Researcher: The target is a HypC/HybG/HupF family hydrogenase formation chaperone from Mailhella sp.

Target sequence: MCLAVPARISFVDPDGKARIQTGGADASMEISTILLPEPPRVGDFVIVHAGFALRVLDPQEAEESLKIFRQIAELPIDGNGSDAVHG

Starting minibinder: SPSAKRYKHFSKKIVRLLEILAQLFRQLEVASGEERKEIIKQIKSEIDELKEEIKKEKLSKSDRKYLEKVADQMLDAVN

Modeller: All structures and binding changes here are computed predictions, unconfirmed by measurement.

Researcher: What does R6S+A22N do, in the binder's N-terminal loop and first helix?

Modeller: It is predicted to bind worse. R6 hydrogen-bonded to target T33 and L36, and A22 rested against target L35. The mutant cannot be placed reliably, so its contacts offer no explanation.

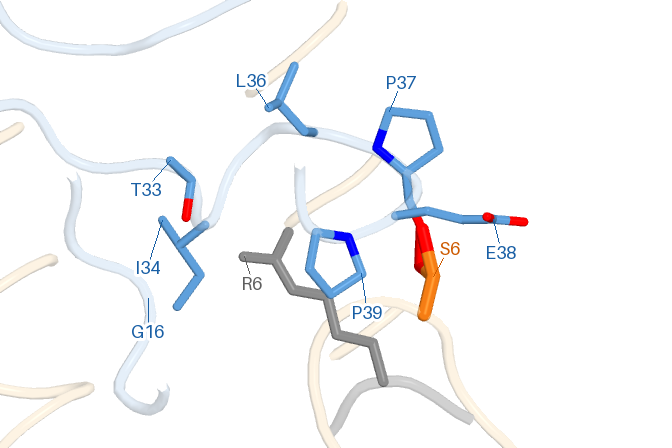
R6S near target T33, L36 and E38, with the old side chain gray, the new one orange and target residues blue. Here and below, any dashes link polar atoms that lie close in one sampled model; a bond that most other predictions lack is treated as absent in the text.

Researcher: And E53Q+V70N, in the second and third helices?

Modeller: Predicted binding is greatly improved, making this the best design so far. V70 lay against target I34 and F52. N70 keeps I34 and hydrogen-bonds to target S32, which binder Y66 releases. An amide plausibly suits this partly polar spot, though E53Q, without steady target contact, may contribute.

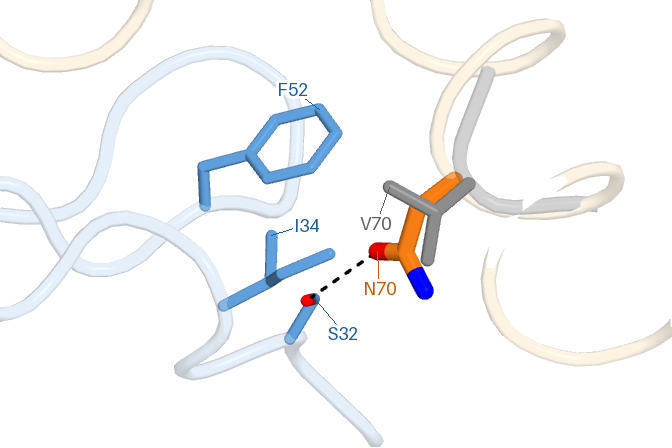
V70N beside target S32, I34 and F52.

Researcher: What about P2N+Y66I, in the loop and third helix?

Modeller: That candidate is less likely to bind, by the model. Neither residue at position 2 holds onto the target. Y66 covered target I34, while I66 meets target D15 instead, probably a poor partner for a hydrocarbon.

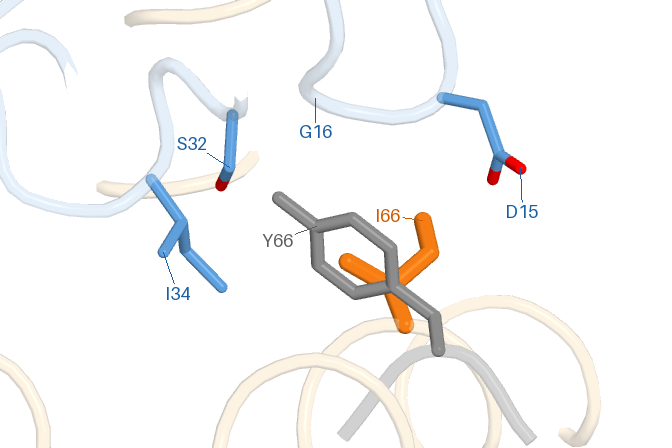
Y66I with target D15 and I34.

Researcher: Suppose leucine goes there, with a first-helix mutation: L21E+Y66L?

Modeller: Predicted binding is sharply reduced. L66 only grazes target D15 and I34, again suggesting that the ring matters. Position 21 skims target L35 either way, but a charge beside that greasy residue may also cost something.

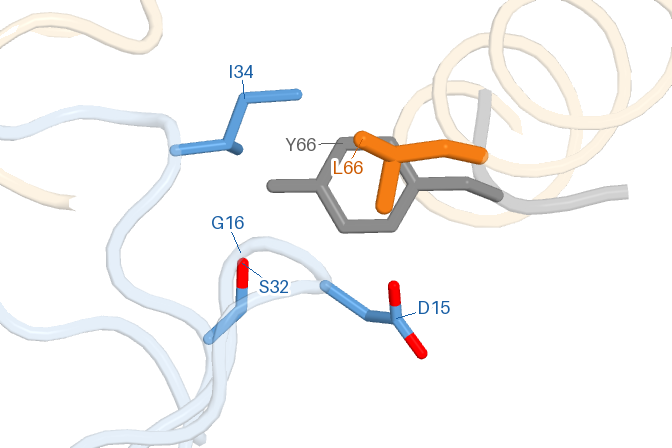
Y66L with target D15 and I34.

Researcher: How does R6V+A77T fare, near opposite ends of the binder?

Modeller: Predicted binding is essentially unchanged. V6 gives up arginine's hydrogen bond to the backbone of target L36, while T77 sits closer against target A50 than alanine did. These may cancel, or both may matter little.

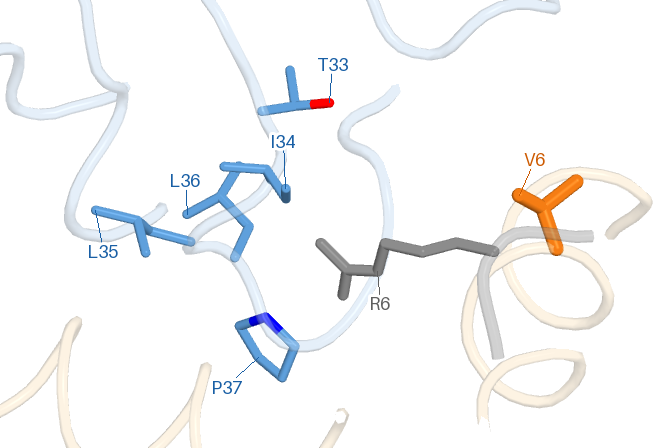
R6V near target L36 and P37.

Researcher: And prolines in the loop and third helix, S3P+Q73P?

Modeller: The model finds about the same binding. Position 3 shifts from target P39 to P37, which binder R6 also reaches. P73 retains glutamine's contact with target F52, despite proline's tendency to disturb helices. Neither mutation is kept.

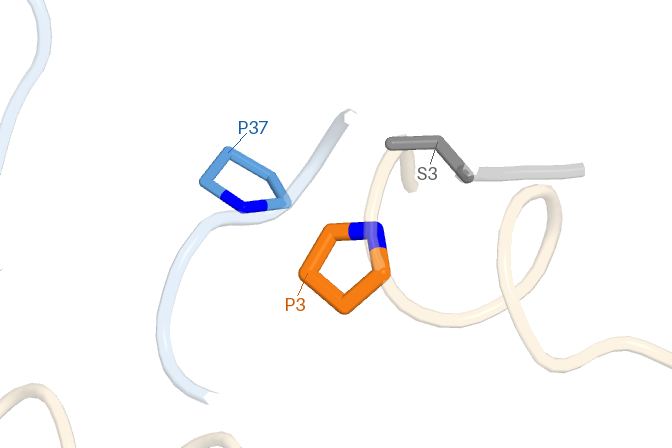
S3P near target P37, with the old binder overlaid on the new pose.

Researcher: What happens with R26M+E29K in the first helix?

Modeller: It is predicted to bind better and becomes the best design so far. M26 loses arginine's backbone hydrogen bond to target L54, but contacts both L54 and I47. K29 moves from glutamate's partner, L54, to target I47 and H49. Binder L18, F25 and L28 gain target L35, A50 and H49, respectively. Long, flexible chains seem to suit this largely hydrophobic surface.

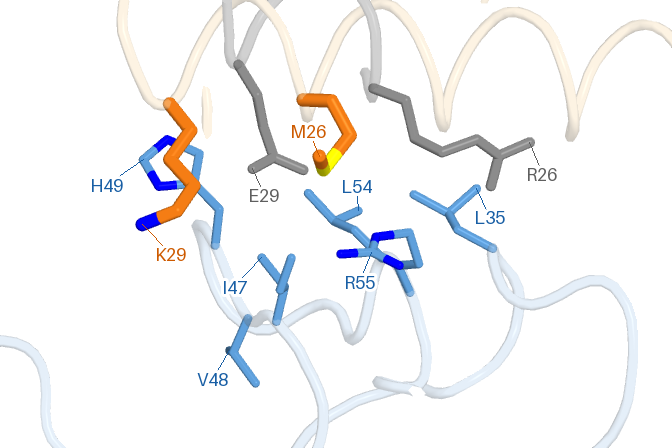
R26M+E29K against target I47, H49 and L54.

Researcher: Then Y7I+F25M, in the loop and first helix?

Modeller: Binding is predicted to be much worse. Position 7 has no lasting contact either way. F25 spanned target L35, A50 and L54, whereas M25 meets F52 and L54, and binder L28 leaves target H49. Methionine may fill the ring's space poorly.

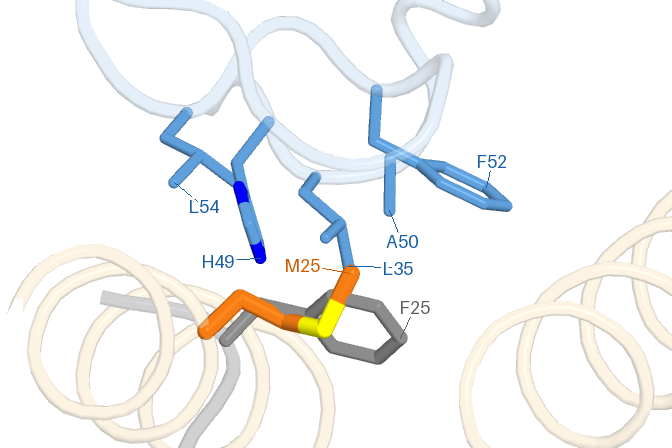
F25M among target L35, A50, F52 and L54.

Researcher: What of M26W+Q73V, in the first and third helices?

Modeller: This is far less likely to bind, by the model. W26 keeps target I47 and L54 and adds R55, while V73 still touches target F52. The contacts don't explain the drop; tryptophan's bulk or valine's poor fit in helices might.

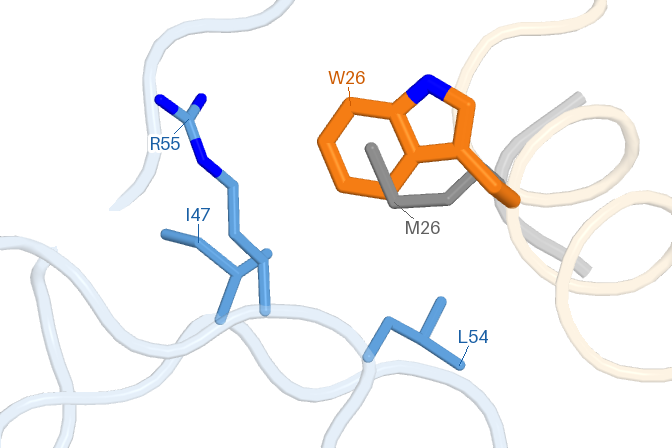
M26W beside target I47, L54 and R55.

Researcher: And L21F+M26I, both in the first helix?

Modeller: Predicted binding is reduced. F21 presses on target L35, which leucine only brushed, but binder F25 and M74 lose it, perhaps crowded out. The shorter I26 keeps target L54 and misses I47.

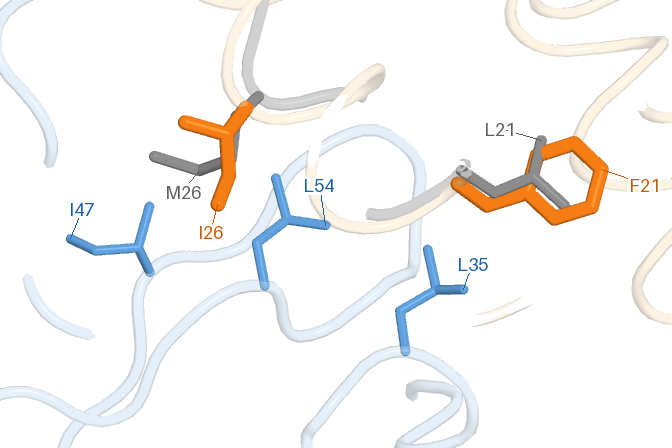
L21F+M26I with target L35, I47 and L54.

Researcher: How about Y7W+E34D, in the loop and second helix?

Modeller: Predicted binding stays about level, so neither is kept. Unlike tyrosine, W7 lies along target L35, L36 and P37 and hydrogen-bonds to the I34 backbone. Binder position 34 remains unengaged. Binder M26 and L28 lose target I47 and H49, possibly offsetting the gain.

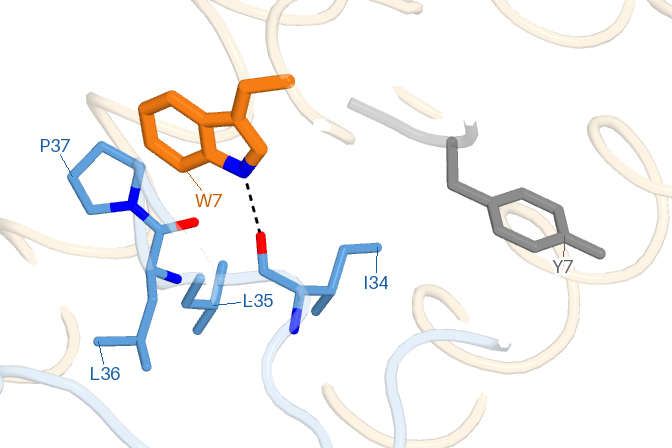
Y7W along target I34 to P37, with the old binder superimposed on the new pose.

Researcher: What do larger first-helix residues do, A22L+L28Y?

Modeller: They leave predicted binding much as it was. L22 adds target L54 to alanine's L35 contact, and Y28 meets target H49 as leucine did. Binder L18, F25 and M26 each lose contact with part of the target, so the bulk seems merely to redistribute packing.

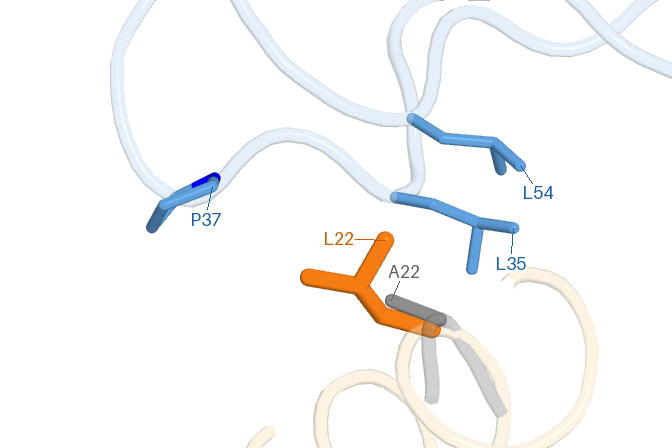
A22L near target L35 and L54.

Researcher: And smaller ones, F25G+K29N?

Modeller: That is predicted to bind worse. Glycine abandons target L35 and A50 and scarcely reaches L54. N29 exchanges lysine's packing on target I47 and H49 for a hydrogen bond to H49, which binder L28 leaves. Binder Y7 gains a bond to target L36's backbone, but these polar gains apparently cannot replace the packing.

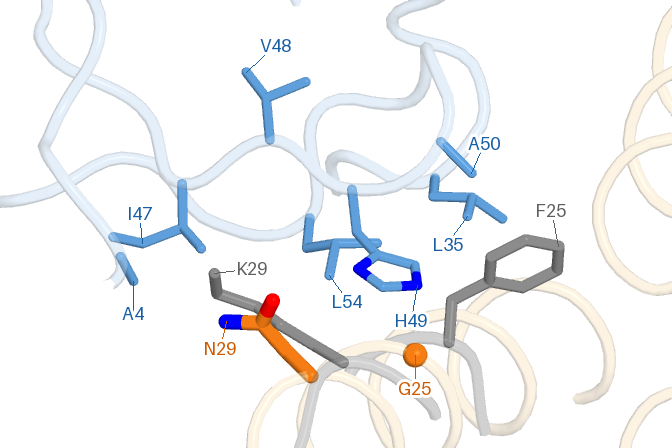
F25G+K29N with target L35, I47, H49, A50 and L54.

Researcher: What if two earlier loop mutations are combined, S3P+Y7W?

Modeller: Predicted binding is improved, and this is now the best design so far. Neither old residue had steady contact. P3 brushes target P14, while W7 lies across target L35, L36 and P37, hydrogen-bonding to the backbones of I34, L36 and P37. Binder L18 loses L35. Each mutation was in a neutral pair earlier, so proline may stiffen the loop and help tryptophan settle.

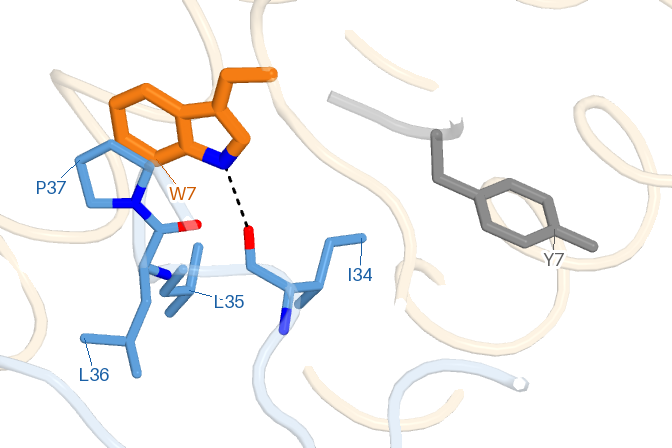
Y7W against target I34 to P37, with the old binder laid over the new pose.

Researcher: What follows from K5E+K29S, in the loop and first helix?

Modeller: The candidate is predicted to bind far worse. E5 loses lysine's light touch on target P14 and P39, and binder W7 loses its backbone bond to target P37. S29 keeps target H49 but, like asparagine, misses I47. Both a looser loop and the shorter chain could contribute.

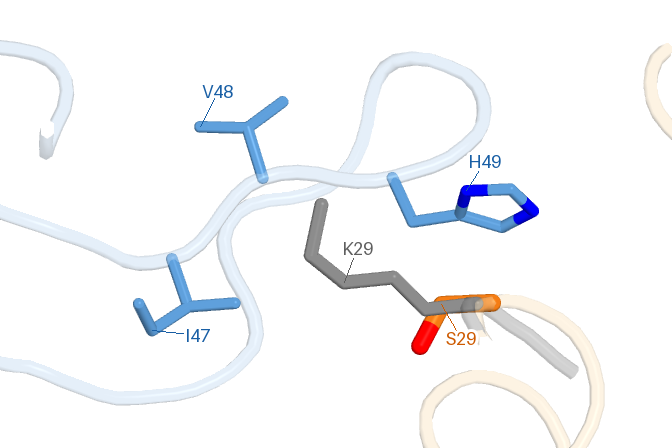
K29S near target I47 and H49.

Researcher: And R6E+F25L, in the same two segments?

Modeller: It is less likely to bind, by the model. R6 formed a salt bridge with target E38 and touched P39; glutamate loses both and may be repelled. L25 retains only target L54, dropping L35, A50 and F52. Binder W7 slides from target I34, L35 and L36 toward E38 and P39, while binder K8 bonds to I34's backbone.

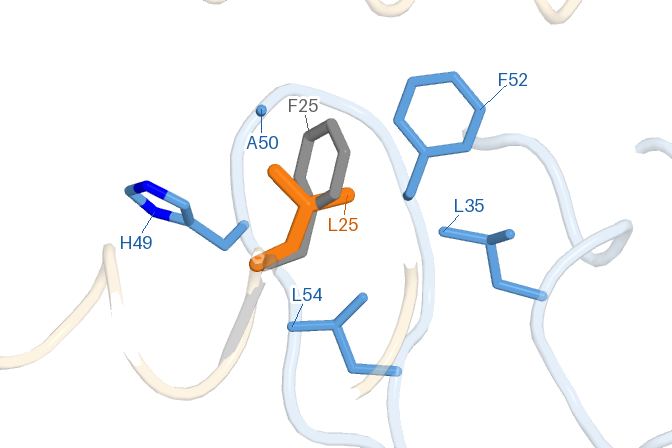
F25L among target L35, A50, F52 and L54.

Researcher: What about L67I+N70L in the third helix?

Modeller: Predicted binding is greatly reduced. L67 grazed target I34, and N70 touched it while hydrogen-bonding to target S32. Leucine's side chain cannot make that bond, but without a trustworthy pose the cause stays uncertain.

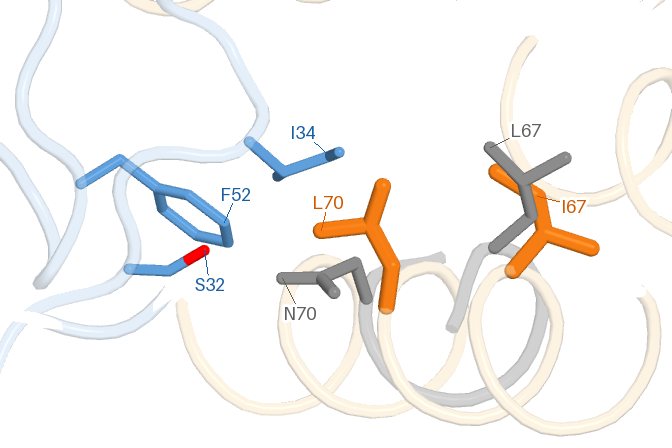
L67I+N70L near target S32, I34 and F52.

Researcher: Which design comes out best overall?

Modeller: The one carrying S3P+Y7W+R26M+E29K+E53Q+V70N. It is predicted to bind far better than the start, with a confidently modelled interface.

Final sequence: SPPAKRWKHFSKKIVRLLEILAQLFMQLKVASGEERKEIIKQIKSEIDELKEQIKKEKLSKSDRKYLEKNADQMLDAVN

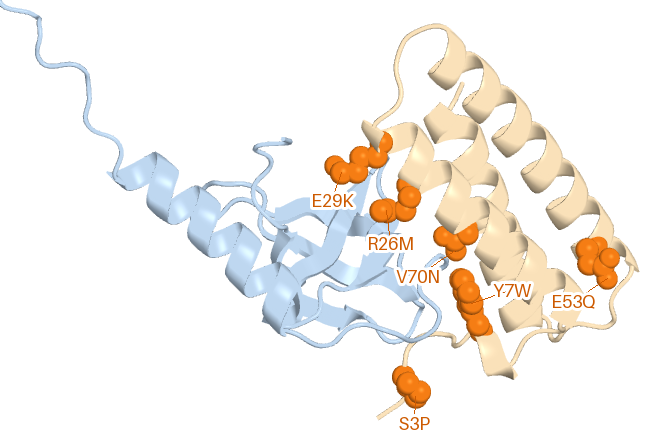
The final complex, target pale blue and binder pale orange, with side chains differing from the start as orange spheres.

Researcher: So what does this target want from a binder?

Modeller: The predictions favor covering its hydrophobic I34, L35, I47, F52 and L54, with hydrogen bonds around the edges. In the binder's first helix, that means aromatic F25 and long, flexible M26 and K29, supported by L18 and L28. The third helix offers Y66's ring to target I34, N70's amide to target S32, and Q73 and M74 to target F52. The loop does best with W7 alongside P3, gripping target I34 to P37, while R6 pairs with target E38, although valine was tolerated there earlier.

The predictions argue against smaller residues at binder positions 25 and 29, aliphatic residues at 66 or 70, tryptophan or isoleucine at 26, and glutamate at 5, 6 or 21. Because mutations came in pairs, each single-position preference remains an inference.